# Nanobody designs against an HMA domain-containing protein

The target is an HMA domain-containing protein from Candidatus Marinimicrobia.

Target sequence: MEKYTFNVEKMTCDGCVARVKAAAESVEHVQHVVVDRSKKLLTLESEIDPSVKIVEQVTAIGYPTEIKTGLFKKLFS

Starting nanobody, numbered sequentially like the target: QVQLQESGGGSVQPGGSLTLSCAASGYGFIRLVTGWFRQAPGKENEGVAAILISDGATTYADSVKGRFTISRDNAKDTVYLRMNSLKPEDTAIYYCASLFLDRETGRDYKYWGQGTQVTVSS

Computed backbone of the complex, before any changes:
């Protein structure tokens, strides 16, 4: 079980937060989804790296999303 | 497919400067993070600096802080390493590496350049 963090843009309302959370939860193996609108962060846990599906699903519903999790660590490993 | 092209290596005297470039080409990918690594004779490969493509956040090895600056030009898909105040111990083959996201398969992958020699000697 690994923790993943994403930057999410354009969440201008509480309804936006609910939509982003639902989209992230729709991705297989994703658990413990937390959306922080003020920090523009989406955090979640998964046993399988969900990053591409998360970026695709959340961007597709109108919220541009980028991977923030462990990119330096992945590069240097 | 993706390709990385490094350039800018060469020989300089101690105290000199060089700027390395790492250009990505190809299609069907998102470039996530790019870094520079180096390998001196008889030593293990070590990370030197890296930059997040999206927001420009950087990290540096302690041995190069204050002397090296990593930057990016997203319009050209190019990452730069400006190396100032070069020392003989900076002599190494410098490699660019990037983590890419394949838009079609959804998988990330690391791709390495061929390397460029930097030699610092009097």
């Amino acid at each position: 079980m690994e923790k993943y963090t994403f930057n999410v843009e354009k969440m201008t309302c509480d309804g936006c937060v609910a939509r982003v959370k639902a989209a992230a939860e729709s991705v297989e193996h994703v658990q413990h989804v937390v959306v922080d609108r003020s920090k523009k962060l989406l955090t979640l846990e998964s046993e399988i790296d969900p990053s591409v599906k998360i970026v695709e699903q959340v961007t597709a519903i109108g919220y541009p999303t980028e991977i923030k999790t462990g990119l330096f660590k992945k590069l240097f490993s | 497919q993706v390709q990385l092209q490094e350039s800018g290596g060469g020989s300089v005297q101690p105290g000199g400067s060089l700027t390395l470039s790492c250009a990505a080409s190809g299609y069907g990918f998102i470039r996530l993070v790019t870094g520079w690594f180096r390998q001196a004779p008889g030593k293990e490969n070590e990370g030197v600096a890296a930059i997040l493509i999206s927001d420009g956040a950087t990290t540096y090895a302690d041995s190069v802080k204050g002397r090296f600056t990593i930057s990016r030009d997203n319009a050209k898909d190019t990452v730069y390493l400006r190396m100032n105040s070069l020392k003989p111990e900076d002599t190494a083959i410098y490699y660019c590496a990037s983590l890419f996201l394949d838009r079609e398969t959804g998988r990330d992958y690391k791709y390495w350049g061929q390397g460029t020699q930097v030699t610092v000697s009097s």

All structures and binding effects described here are computed, not measured.

## CDR2 and neighbouring loops

Design 1 makes the replacements L52V and S54T in CDR2. The starting nanobody, the current lead, has no reliable modelled placement on the target, so neither old residue has known contacts. Predicted affinity is essentially unchanged, the placement stays uncertain, and the replacements are dropped.

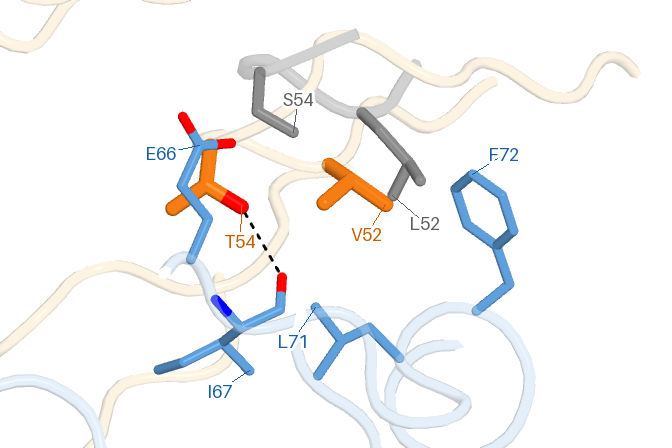
L52V and S54T with target E66, I67, L71 and F72, showing old side chains in gray, new ones in orange and target residues in blue. Each close-up shows one of several predicted models, with close polar atoms joined by dashes; only those that persist from model to model count as bonds in the text.

Design 2 pairs S54T with A57D, again at CDR2 positions without assignable contacts. It comes out level with the current lead in the prediction. The added charge settles no binding mode, and neither replacement is kept.

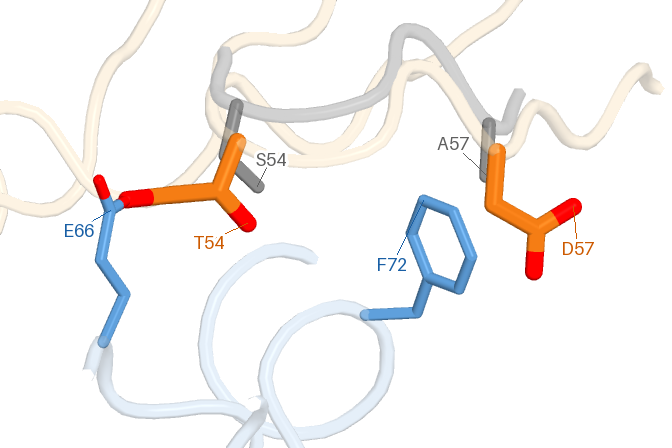
S54T and A57D with target E66 and F72.

Design 3 tries T58Y in CDR2 and L101I in CDR3, where the old residues' partners are also unknown. Predicted binding stays about the same. The complex remains undefined, and the starting sequence stands.

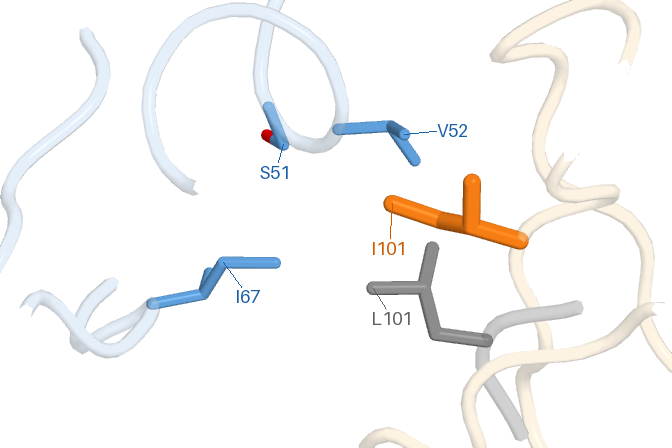
L101I with target S51, V52 and I67.

Design 4 combines L52D with G106T in CDR3, neither position having established contacts. The pair is predicted to make little difference. No dependable interface emerges, and it is set aside.

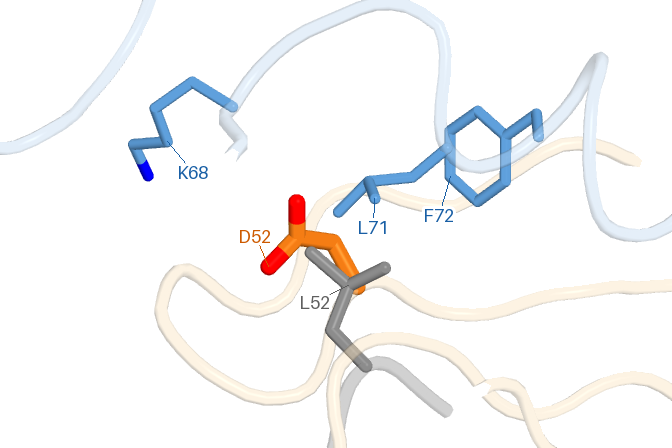
L52D with target K68, L71 and F72.

Design 5 joins L32P in CDR1 to L52V and A57D, replacing residues with no defined partners. Predicted affinity is far higher, and this design becomes the current lead. The nanobody now adopts a definite position: P32 rests against target L71, V52 against L71 and F72, and D57 touches F72 while forming a salt bridge with target K68. A hydrophobic patch with a charge pair beside it plausibly anchors the complex. Proline may also stiffen CDR1, but although it is the only previously untried replacement, its effect cannot be separated from the combination.

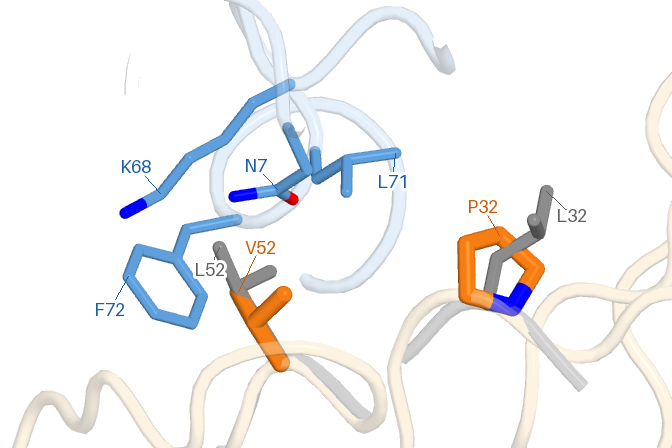
L52V and L32P with target N7, K68, L71 and F72, the old binder overlaid on the new pose.

## The CDR1 and CDR2 contact surface

Design 6 introduces I30V, D57I and T59E. In the current lead, I30 touches target E66, D57 meets K68 and F72, and T59 lies against F72 and F76. The set is predicted to weaken binding greatly and is discarded. No reliable placement remains. Losing the salt bridge and putting a carboxylate against two aromatic rings are both plausible causes.

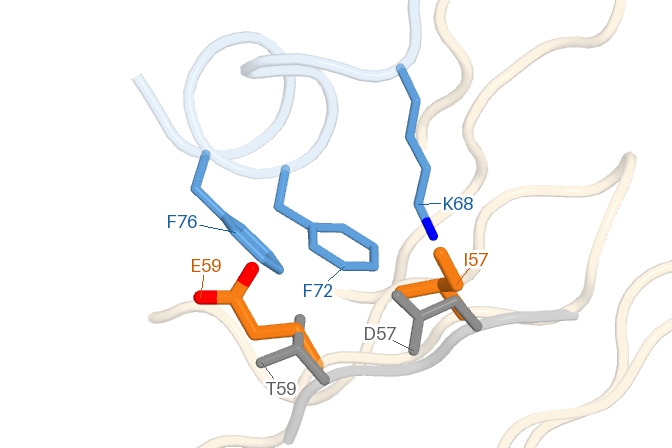
T59E and D57I with target K68, F72 and F76, the variant overlaid on the earlier pose.

Design 7 carries V33A, D55N and D57L. Binder V33 contacts target L71, F72 and L75, both aspartates pair with K68, and D55 also hydrogen-bonds to target N7. In the prediction it scores far below the current lead, which is retained. The binding mode becomes uncertain, probably because K68 loses its acidic partners while alanine leaves the hydrophobic patch underfilled.

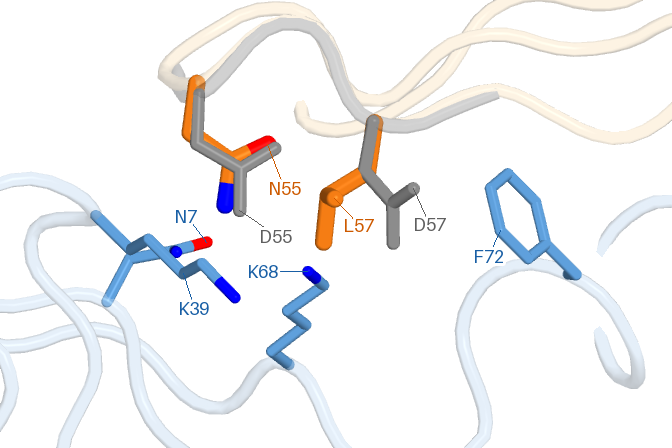
D55N and D57L with target N7, K39, K68 and F72, the variant overlaid on the earlier pose.

Design 8 revisits S54T, T58Y and L101I. Binder S54 hydrogen-bonds to target N7, while T58 only grazes F72 and L101 grazes E66. Together they are predicted to strengthen binding, and all are carried forward. T54 gives up the hydrogen bond but lies against target N7 and E9, I101 rests on target I67, and Y58 remains marginal to F72. Closer packing by the branched side chains may explain the gain. These replacements made no evident difference in the starting sequence, which suggests that they need an already anchored interface.

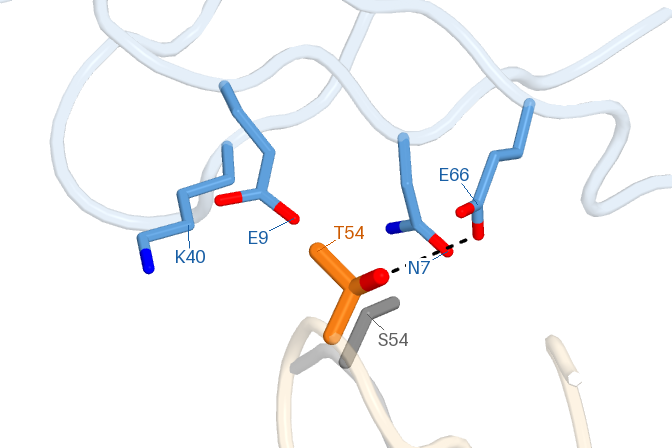
S54T with target N7, E9, K40 and E66.

Design 9 makes P32T, V52P and T105I. Binder P32 and V52 both touch target L71, V52 also reaches F72, and T105 in CDR3 has no consistent partner. The changes are predicted to destabilize the complex severely and are not kept. The nanobody's position is no longer defined. Threonine may relax CDR1 and proline may distort CDR2, either of which could spoil the fit around L71.

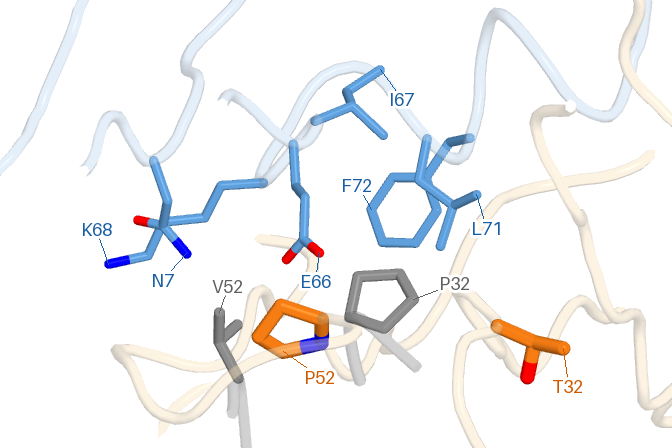
V52P and P32T with target N7, E66, I67, K68, L71 and F72.

## The edges of CDR2 and CDR3

Design 10 tests I51V and T105R. Binder I51 only brushes target F72, and T105 makes no lasting contact. It comes out ahead in the prediction and becomes the current lead. V51 still only brushes F72, and R105 finds no steady partner, so their own contacts do not explain the gain. Elsewhere, binder P32 now reaches target E66, and T54 hydrogen-bonds to E9 and touches K40, hinting at an indirect adjustment of the loops.

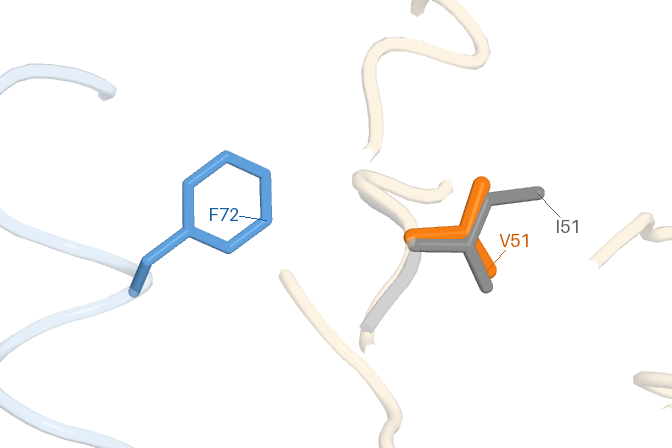
I51V with target F72.

Design 11 combines V51L, at that marginal contact with target F72, and D57H, at the salt bridge to K68. Predicted affinity is much lower, so the current lead stays. The model cannot place the variant reliably. Histidine lacks the negative charge that suits K68, a likely cause, although leucine may also disturb the loop.

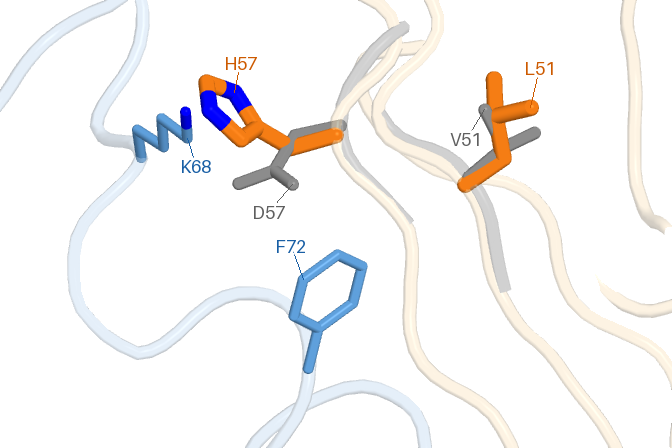
D57H and V51L with target K68 and F72, the variant overlaid on the earlier pose.

## Charge pairs and hydrophobic contacts across the loops

Design 12 pairs V33A with D108R. Binder V33 sits among target L71, F72 and L75, and D108 in CDR3 forms a salt bridge with target K74. The design falls far behind in the prediction and is dropped. No clear binding mode survives. Arginine would be expected to repel K74, and alanine again removes hydrophobic bulk.

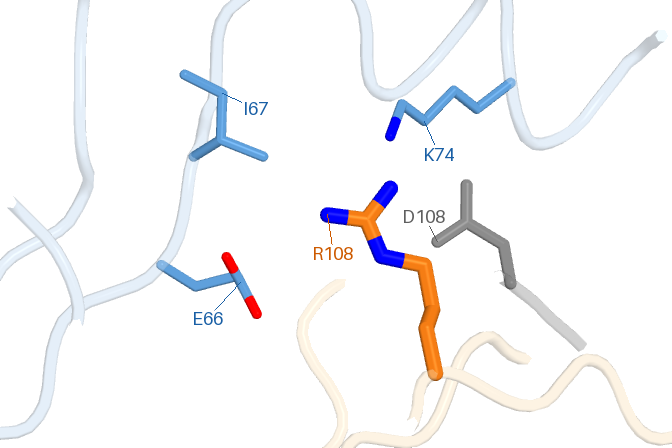
D108R with target E66, I67 and K74, the variant overlaid on the earlier pose.

Design 13 introduces T54D and R103E. Binder T54 touches target N7, E9 and K40, hydrogen-bonding to E9, while R103 lies against target V55 and pairs with E66. The replacements are predicted to weaken binding sharply, leaving the current lead in place. The placement becomes unreliable, plausibly because each new carboxylate would face a target glutamate.

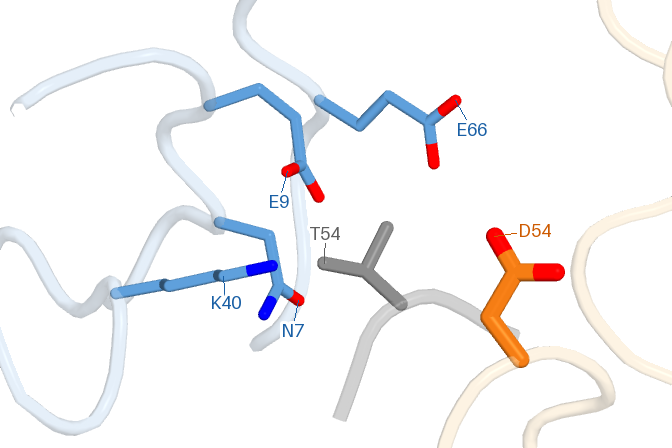
T54D with target N7, E9, K40 and E66.

Design 14 makes T54A, D57N and L99F. The old residues supply the hydrogen bond to target E9, a salt bridge to K68 and a contact with K74, respectively. Predicted affinity is far lower, and none is kept. The complex is again poorly defined. Loss of the hydroxyl, loss of the charge or crowding by phenylalanine could each contribute. Even asparagine, close to aspartate in shape, fails to preserve the interface in this combination.

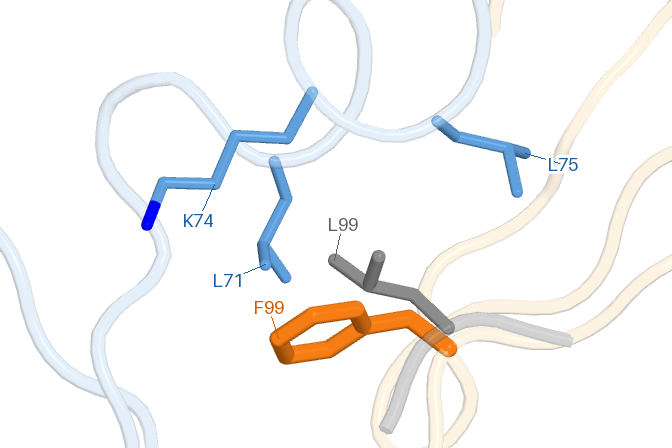
L99F with target L71, K74 and L75, the variant overlaid on the earlier pose.

Design 15 changes CDR3 with R103Q and K110V. Binder R103 contacts target V55 and E66, while K110 lies against L75 and hydrogen-bonds to the backbone of L75 and S77. The design scores far below the current lead in the prediction and is discarded. It keeps a defined position, but Q103 only skims target V55 and I67, and V110 skims L75. Binder T54 trades its hydrogen bond to E9 for one to E66 and leaves K40, while P32 loses E66. The long, positive side chains probably provide reach and polar bonds that these substitutes cannot.

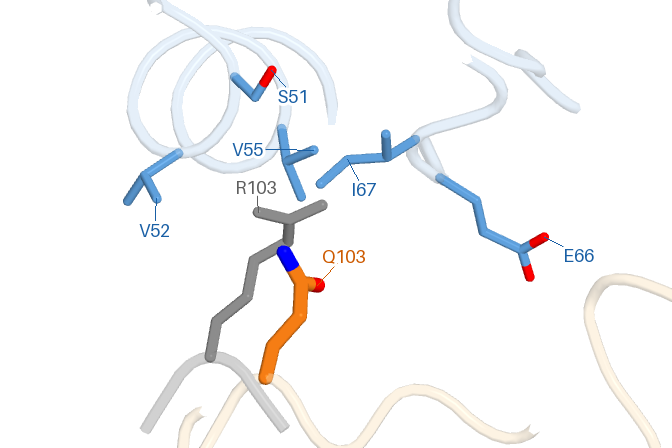
R103Q with target S51, V52, V55, E66 and I67.

Design 16 tries V33I, at the contact with target L71, F72 and L75, and D108Q, at the salt bridge to K74. A large destabilization of the complex is predicted, and the current lead is unchanged. The nanobody has no dependable placement. Glutamine gives up the charge pair, and isoleucine may overfill the space that valine occupies.

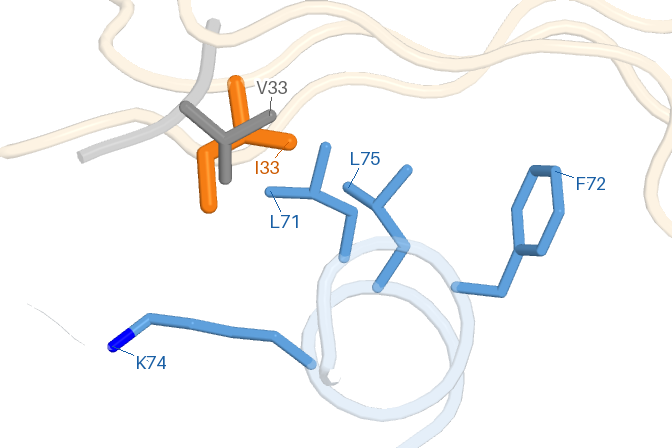
V33I with target L71, F72, K74 and L75.

Design 17 combines V33L, in the same hydrophobic patch, with D55Y, where aspartate bonds to target N7 and K68. It comes out far behind in the prediction and is not adopted. The binding mode is unresolved. Tyrosine is bulky and cannot form the salt bridge, and leucine may fit the patch poorly.

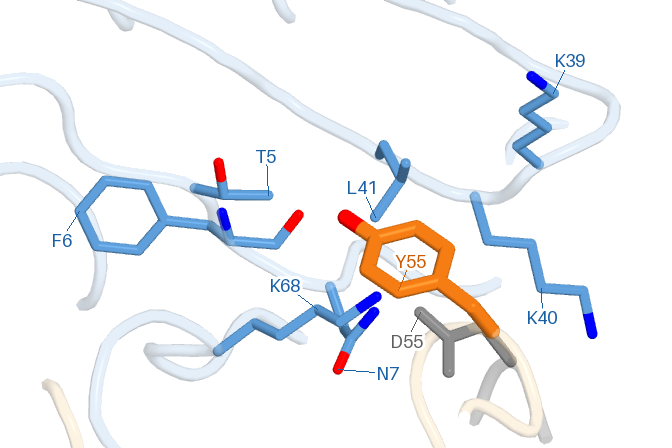
D55Y with target T5, F6, N7, K39, K40, L41 and K68, the variant overlaid on the earlier pose.

## The whole interface

Design 10 is the best overall, with a confidently modelled interface and much higher predicted affinity than the starting nanobody. It carries L32P, I51V, L52V, S54T, A57D, T58Y, L101I and T105R.

Final sequence: QVQLQESGGGSVQPGGSLTLSCAASGYGFIRPVTGWFRQAPGKENEGVAAVVITDGDYTYADSVKGRFTISRDNAKDTVYLRMNSLKPEDTAIYYCASLFIDRERGRDYKYWGQGTQVTVSS

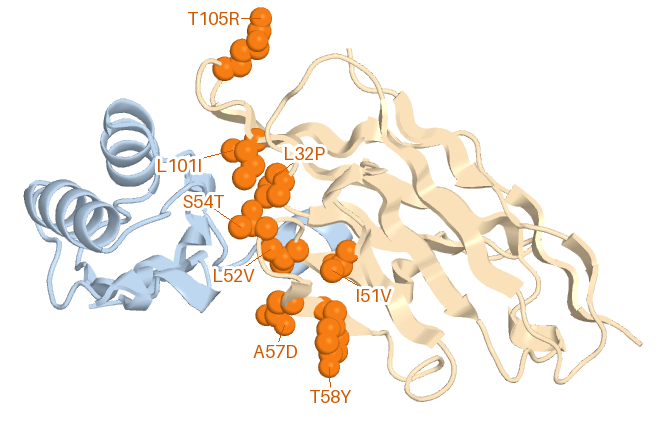
The final complex, with the target pale blue, the binder pale orange and side chains that differ from the start as orange spheres.

The predictions favor a binder that covers the target's helical patch of L71, F72, L75 and F76 with mostly compact, nonpolar side chains. Binder P32, V33, A50, V52 and T59 do this, together with framework F37. Valine appears to suit position 33, since designs with smaller or larger residues there all fall behind in the prediction, though always alongside other replacements.

Around the patch, the predictions favor complementary charges: binder D55 and D57 for target K68, D108 for K74, and R103 for E66. They also favor a small hydroxyl-bearing residue at 54, with threonine near target E9, and a long hydrogen-bond donor at 110 for the backbone of L75 and S77. Binder L99 and I101 add aliphatic contacts with target K74 and E66.

The changes to avoid, as inferred from combined replacements, are neutralizing or reversing those charges, placing acids against the target's phenylalanines or glutamates, resizing V33, and disturbing the P32 and V52 pair that meets target L71.